Mutating a nanobody against a fatty-acid binding protein from Elasmobranchii

The site posed a problem of mixed chemistry: a binder had to cover leucine and isoleucine side chains while accommodating the lysines, acidic groups and polar backbone around them. It spanned helices, strands and loops of the target, a cytosolic fatty-acid binding protein domain-containing protein from Elasmobranchii.

Target sequence: MAFNGKYELESQENFEPLMKALGLSDNIIEKYKDLSNVIELTQNGNSFQATYNYGSKAITNDFTIGQESEFLSFTGHRVKALAKLEGENKLVITMDGLTATMDLSGDKIIETMSNGEITAKKIWKRI

Starting nanobody: QVQLVEYGGGSVQAGGYLRLSCVASGSRFSPYGMGWYRQAPGKERELVASIVWLDLTDYADSVKGRFTISRDNAKNTVYLQMNSLKPEDTAVYYCAALVLFGKVKRYWGQGTQVTVSS

Predicted complex (target, then binder):
């Protein structure tokens, strides 16, 4: 569906300040920055599968719009999350203390992640 | 509230080994990062090792190659394998956990004494 595809990281900003605010060490932040960044999205109606690939490892989350689910976070622990779809092209995912958005625009996804004070942004390009 | 309980401290001779463990309990929220800190008398608490998902780890330079941090897949448990212990490793070792609960919170255990004799 509209989100379906593989995407490669094109650019990012404010990710390091956000990770520091989450209490991660500089060495761990550097290691995240060195990982290969490809996401794969599959949409079937209101059901989504999102796979973030970090080198040889991956995080896969299945979720349905309007239903609370457990996500495996980028730090490797389970958090409860609720996904909403705004129109057809924008996912808003709310977790305790973080809000993520994915806004589909042409062949790109604009992803944001915010703790309310710092907003990190990633631009993903369809490949 | 997250509670952290450390196990495995004690006294050993230089060159020996110990394995510390730390169990996080008491909350629905699991920590997104866990680690070990230590504090020797008269010194500030310092990071020894930390771990997040993807087996990404950080170590103090003074323990690299000797200490290994790991996580239990099924539980909120973190371990510190300490090999080739030296007298300068003597300290109270504290487990720490990072939890996101509205805001970032760092929880500390009560600590466990490690004593390495020459």
């Amino acid at each position: 569906m509209a989100f379906n595809g593989k995407y490669e990281l094109e650019s990012q900003e404010n990710f390091e300040p956000l990770m520091k605010a989450l209490g991660l060490s500089d060495n761990i932040i550097e290691k995240y920055k060195d990982l290969s960044n490809v996401i794969e999205l599959t949409q079937n109606g209101n059901s989504f599968q999102a796979t973030y690939n970090y080198g040889s490892k991956a995080i896969t989350n299945d979720f349905t719009i309007g239903q609370e689910s457990e996500f495996l976070s980028f730090t490797g622990h389970r958090v409860k999350a609720l996904a909403k779809l705004e129109g057809e092209n924008k996912l808003v995912i709310t977790m305790d203390g973080l809000t993520a958005t994915m806004d589909l625009s042409g062949d790109k996804i604009i992803e944001t992640m915010s703790n309310g004070e710092i907003t990190a942004k990633k631009i993903w390009k369809r490949i | 509230q997250v509670q952290l309980v450390e196990y495995g401290g004690g006294s050993v001779q230089a060159g020996g080994y110990l394995r510390l463990s730390c169990v996080a309990s008491g909350s629905r929220f699991s920590p997104y990062g866990m680690g070990w800190y230590r504090q020797a008398p008269g010194k500030e608490r310092e990071l020894v090792a930390s771990i997040v998902w993807l087996d990404l780890t950080d170590y103090a330079d003074s323990v690299k190659g000797r200490f290994t941090i790991s996580r239990d897949n099924a539980k909120n448990t973190v371990y510190l394998q300490m090999n080739s212990l030296k007298p300068e490793d003597t300290a109270v070792y504290y487990c720490a956990a990072l939890v996101l609960f509205g805001k970032v919170k760092r929880y500390w255990g009560q600590g466990t004494q490690v004593t390495v004799s020459s």

Numbering is sequential along each chain rather than by an antibody scheme. Target residues are always labelled as such, and all others belong to the binder.

In the starting model, CDR1 lay against target L22, L24, T75 and H77. CDR2 reached from the helix bearing target I28 to the strand bearing target K57, and CDR3 met target L22, G23 and D96 to L98. All structures, and whether each change helped or hurt binding, were computed predictions that no experiment checked. Each variant was made from the best design so far and compared with it.

1. G102L with V104T was predicted to impair binding severely. G102 had made a backbone hydrogen bond to target D96 and V104 had rested on target L22, but neither replacement held a steady contact. The pose shifted, and F101 met target L22 while Y32 lost its hold there. Either added bulk at 102 or added polarity at 104 could have been responsible.

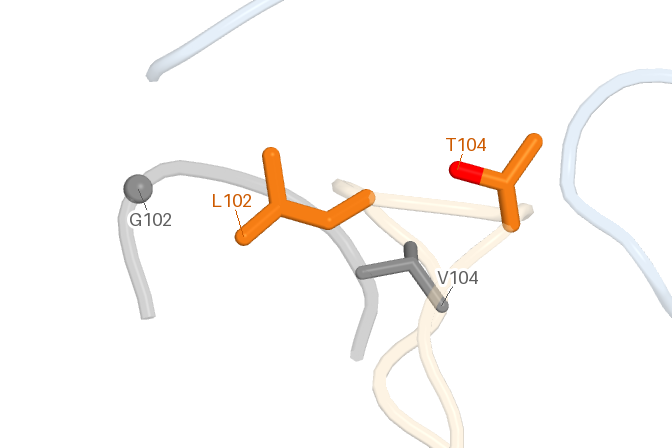
G102L and V104T, with the old binder laid onto the new pose, old side chains gray and new ones orange; target residues, blue in close-ups, are too distant to be drawn here. Dashes in these pictures mark polar contacts in a single prediction; a bond that most other predictions lack is treated as absent in the text.

2. R28T with F101Q was predicted to be neutral. Threonine removed a positive charge from beside target K80, while position 101 still only grazed target D96. Any relief from repulsion may have been offset by loss of the S30 backbone hydrogen bond to target H77. The starting design was retained.

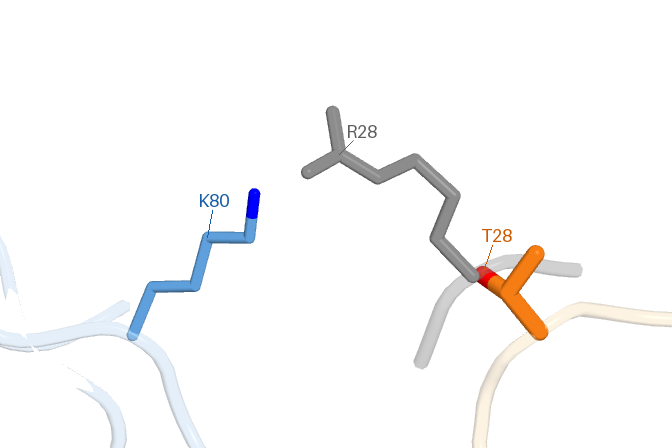
R28T beside target K80.

3. F29S with G33L ranked better, and both mutations were carried forward. Neither original residue had made a steady contact. L33 now packed against target L24 and S29 brushed target R78, although the contacts of S30 with target H77 and W53 with target T75 were lost. The new leucine pairing plausibly buried more nonpolar surface, but its share of the gain was not isolated.

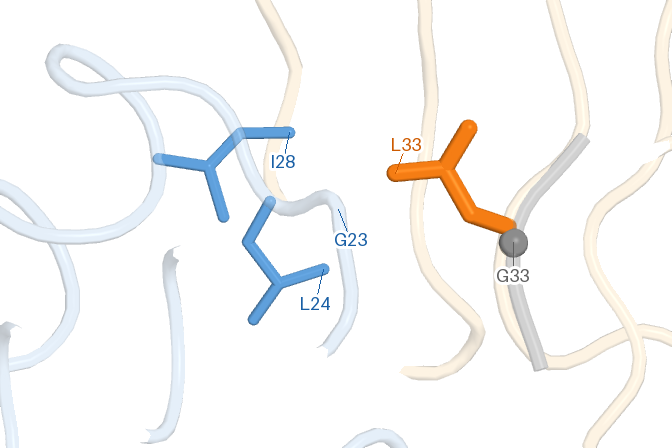
G33L with target G23, L24 and I28.

4. L33Y with G102K ranked about the same and was not kept. Tyrosine gave up the packing against target L24, and lysine lost the backbone hydrogen bond to target D96. A new bond between the backbones of F101 and target G97 may have compensated.

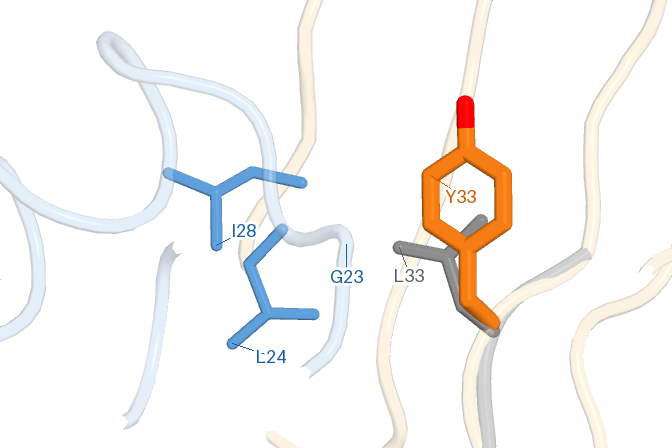
L33Y with target G23, L24 and I28.

5. For L56I with F101E, the predicted effect was positive, making this the best design so far. Isoleucine covered target I28, K31 and Y32 as leucine had, and glutamate, like phenylalanine, hardly touched target D96. The contacts did not explain the improvement.

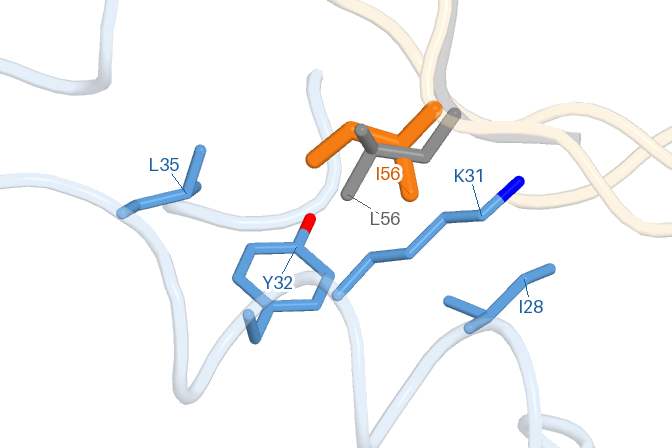
L56I among target I28, K31, Y32 and L35.

6. S29R with G102I left predicted binding essentially unchanged and was not adopted. Serine had only skimmed target H77 to V79, whereas arginine formed a salt bridge with target D96. Position 102 lost its backbone bond to that aspartate, and E101 gained one to target G97, suggesting an even exchange of polar interactions.

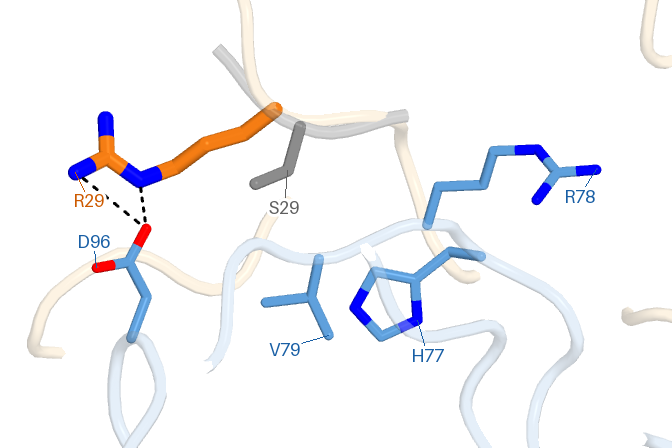
S29R with target H77, R78, V79 and D96.

7. The variant carrying I56P and L100H was expected to be a much weaker binder. Proline kept the same target neighbours. Histidine gained a hydrogen bond to the backbone of target D96 but lost the leucine's contact with target L22. Poorer hydrophobic cover, proline's constraint on the CDR2 backbone, or both could account for the drop.

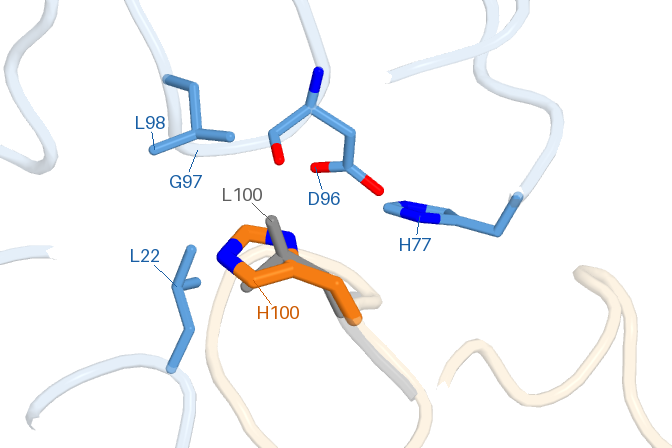
L100H with target L22, H77, D96, G97 and L98.

8. S29T with D55L was predicted to be deleterious. Position 29 lost only glancing contacts, whereas leucine at 55 abolished the salt bridge to target K57 and found no steady partner. The missing charge pair seemed the likelier cause.

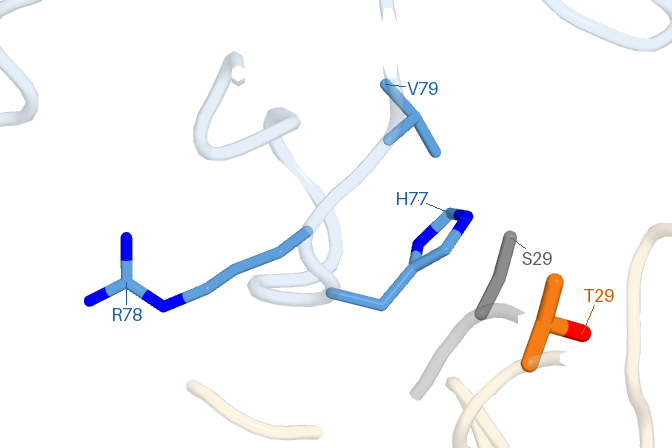
S29T with target H77, R78 and V79.

9. L54M with G102P ranked level with the best design so far, which stayed in place. Leucine's packing against target Y54 and K57 dwindled to a light touch on the lysine, and proline lost the backbone bond to target D96. Gains elsewhere may have balanced this: R28 paired with target E68 and lay against target K80, and framework N76 hydrogen-bonded to target R78.

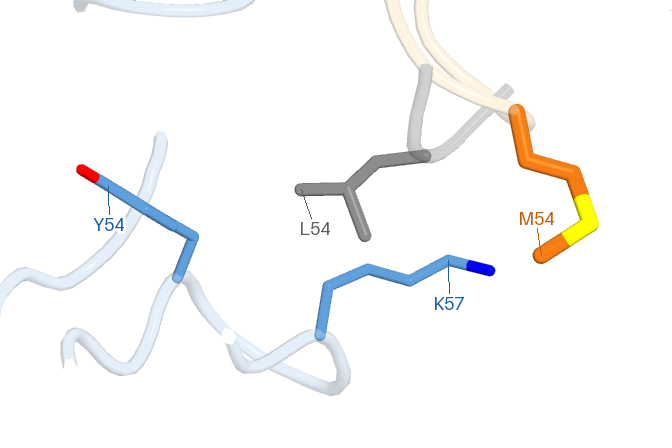
L54M beside target Y54 and K57.

10. Y32S with D58R ranked far worse. The complex could not be modelled with confidence, so the new contacts were unknown. Previously, Y32 had lain against target L22, L24, T75 and H77, and D58 had hydrogen-bonded to target S25 and N27. Removing the ring and reversing the charge may have disturbed both patches.

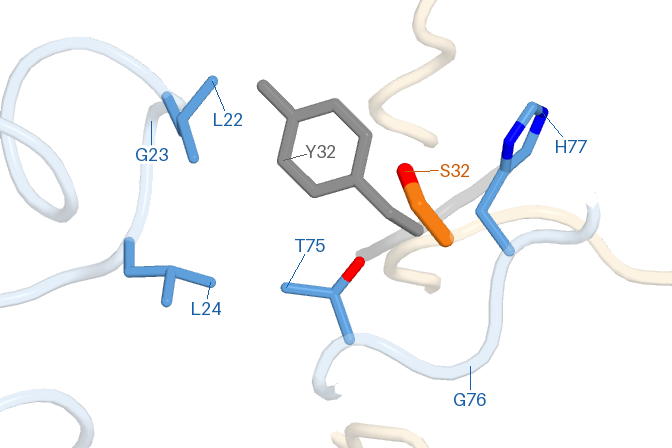
Y32S with target L22, G23, L24, T75, G76 and H77.

11. W53A with V99I was predicted to improve binding, and both mutations were kept. Tryptophan had packed against target I59 and G76; alanine sat against target G76 and H77 and preserved the backbone bond to target T75. Neighbouring L54 took over the contact with target I59 and added its own backbone bond to target T75, while S30 reached target R78. V52 and L100 lost some packing. The smaller residue probably let CDR2 settle closer, though an indirect effect of position 99, which had no steady contact before or after, could not be excluded.

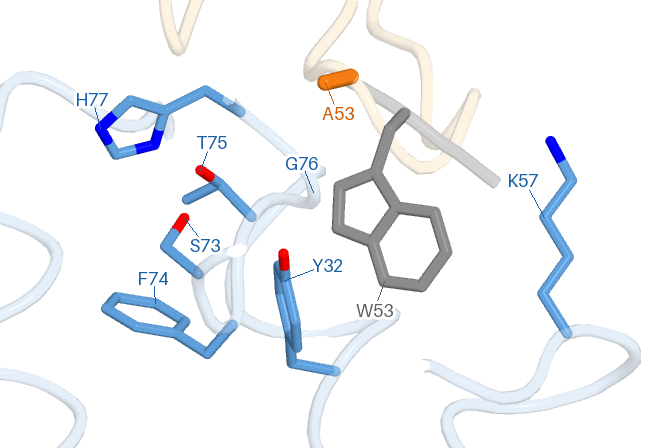
W53A with target Y32, K57 and S73 to H77.

12. The predicted effect of Y32A with L98F was negative. Alanine retained only the contact with target H77, losing the packing against target L22, L24 and T75 and the hydrogen bond to the backbone of target L22. F98 lay on target G23 just as leucine had, which pointed to the missing ring at 32 as the main cost.

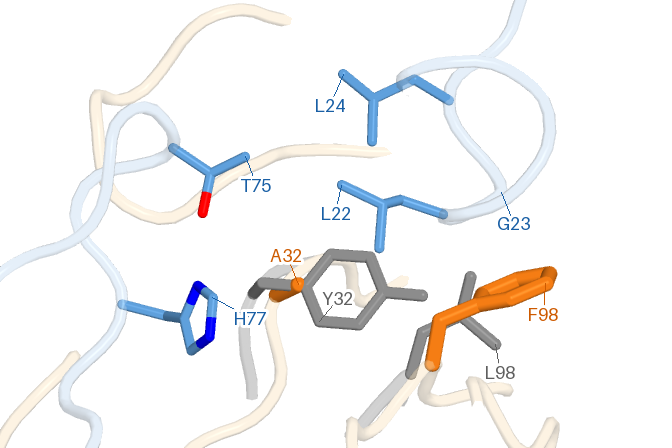
Y32A and L98F with target L22, G23, L24, T75 and H77.

13. D55E with D58R was predicted to be strongly deleterious. Glutamate maintained the salt bridge to target K57, but arginine lost the hydrogen bonds to target S25 and N27 and the packing against target I28. Y32, L33 and L54 also shed contacts. Aspartate probably suited this spot because its short side chain can accept hydrogen bonds from serine and asparagine, whereas arginine is a long donor.

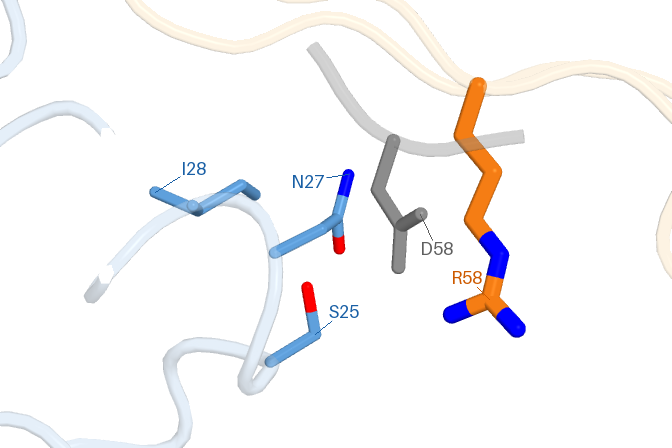
D58R with target S25, N27 and I28.

14. Combining D58R with L98F gave a variant expected to bind much more weakly. Arginine lay against target S25, N27 and I28 without the aspartate's hydrogen bonds, and position 98 lost contact with target G23. Every variant containing D58R had ranked far worse whatever its partner, implicating this mutation although it was never tested alone.

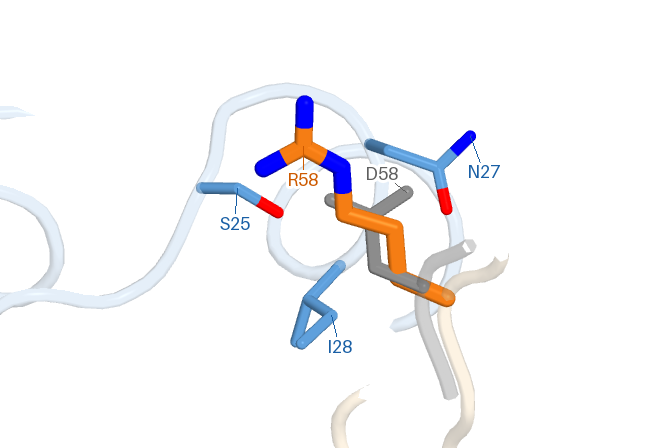
D58R beside target S25, N27 and I28.

15. S30Y with L54I ranked worse. Tyrosine still touched target R78 but lacked the serine's hydrogen bonds to its backbone, and framework N73 and N76 lost their bonds to the same arginine. Isoleucine kept the backbone bond to target T75, but traded packing against target Y54, K57 and G76 for contact with target Y32 and a backbone bond to target K57. Either the broken polar network or the altered packing could explain the decline.

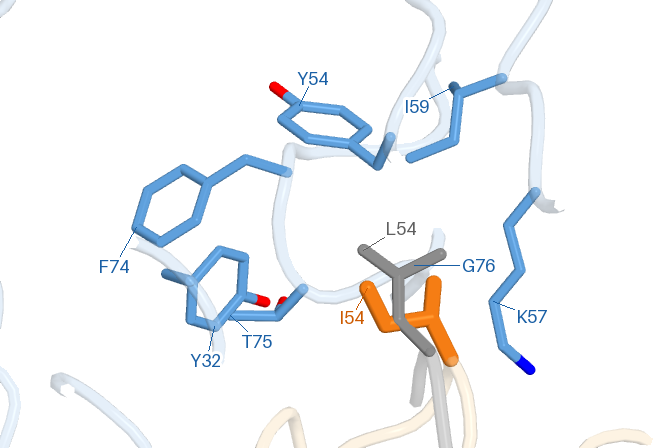
L54I among target Y32, Y54, K57, I59 and F74 to G76.

16. L54Y with E101N had a large negative predicted effect. The tyrosine touched only target K57, giving up target Y54, I59, T75 and G76, including the backbone bond to target T75. S30, A53 and N73 lost contacts too. Position 101 remained marginal, so the likelier explanation was that the ring did not fit the space leucine had filled.

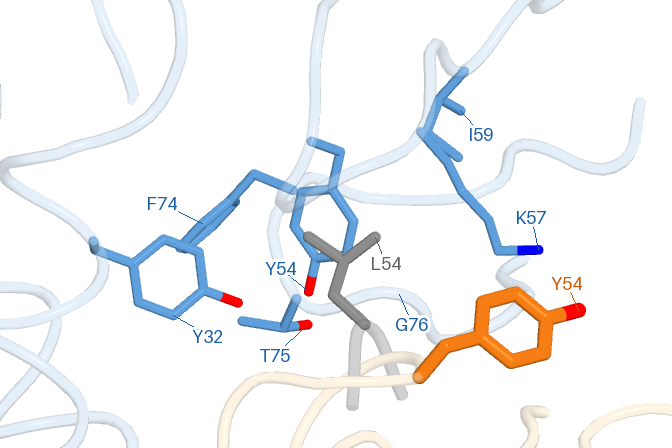
L54Y among target Y32, Y54, K57, I59 and F74 to G76.

17. I56R with V104L was predicted to impair binding greatly. No reliable pose emerged, so only the old contacts offered clues. Arginine would have brought positive charge beside target K31, where isoleucine had also covered target I28 and Y32, and leucine may have fitted target L22 less well than valine.

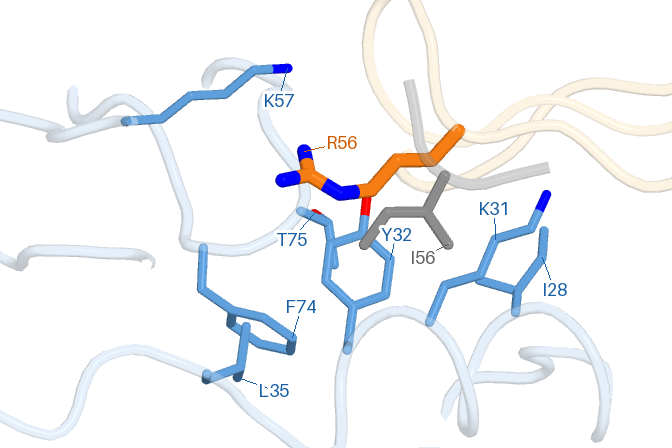
I56R with target I28, K31, Y32, L35, K57, F74 and T75.

18. Y32F with T57I was predicted to be neutral and was not carried forward. Phenylalanine lost the hydrogen bond to target L22 but kept the ring's packing and added target F74. Position 57 still bonded to target K31 through its backbone. The ring at 32 therefore appeared to matter more than its hydroxyl.

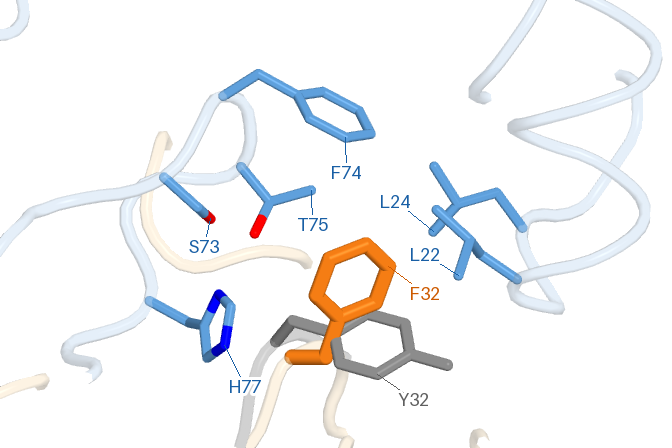
Y32F with target L22, L24, S73, F74, T75 and H77.

The best design overall was variant 11, which carried F29S, G33L, W53A, L56I, V99I and F101E. It ranked far better than the start, and its interface was predicted with confidence.

Final nanobody: QVQLVEYGGGSVQAGGYLRLSCVASGSRSSPYLMGWYRQAPGKERELVASIVALDITDYADSVKGRFTISRDNAKNTVYLQMNSLKPEDTAVYYCAALILEGKVKRYWGQGTQVTVSS

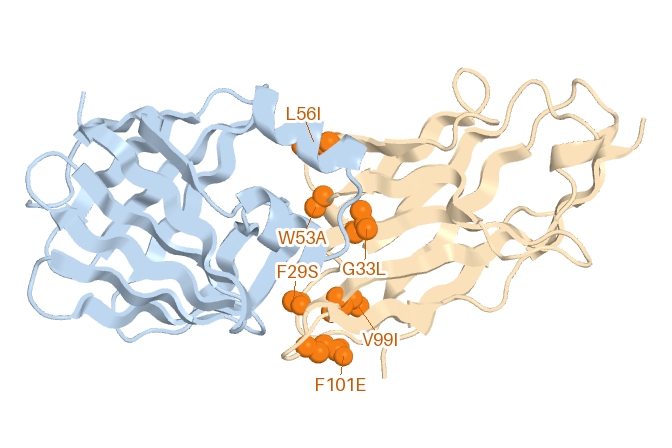
The final complex, with the target pale blue, the binder pale orange and side chains that differ from the start as orange spheres.

For this target, the predictions favored hydrophobic cover over target L22 and L24, supplied by an aromatic ring at 32 and aliphatic residues at 33, 100 and 104. In CDR2 they favored a compact fit: a small residue at 53, leucine at 54, both backbones bonded to target T75, and isoleucine at 56 against the helix. The preferred polar partners were aspartate at 58 for target S25 and N27, an acidic residue at 55 for target K57, and serine at 30 for the backbone of target R78. Positions 29 and 101 accepted varied side chains, and the backbone bond at 102 appeared replaceable.

The predictions argued most consistently against arginine at 58 and against removing the ring at 32. They also disfavored variants with tyrosine at 30 or 54, leucine at 55, proline or arginine at 56, histidine at 100, or threonine or leucine at 104. Because mutations came in pairs, each of these single-position preferences remained an inference.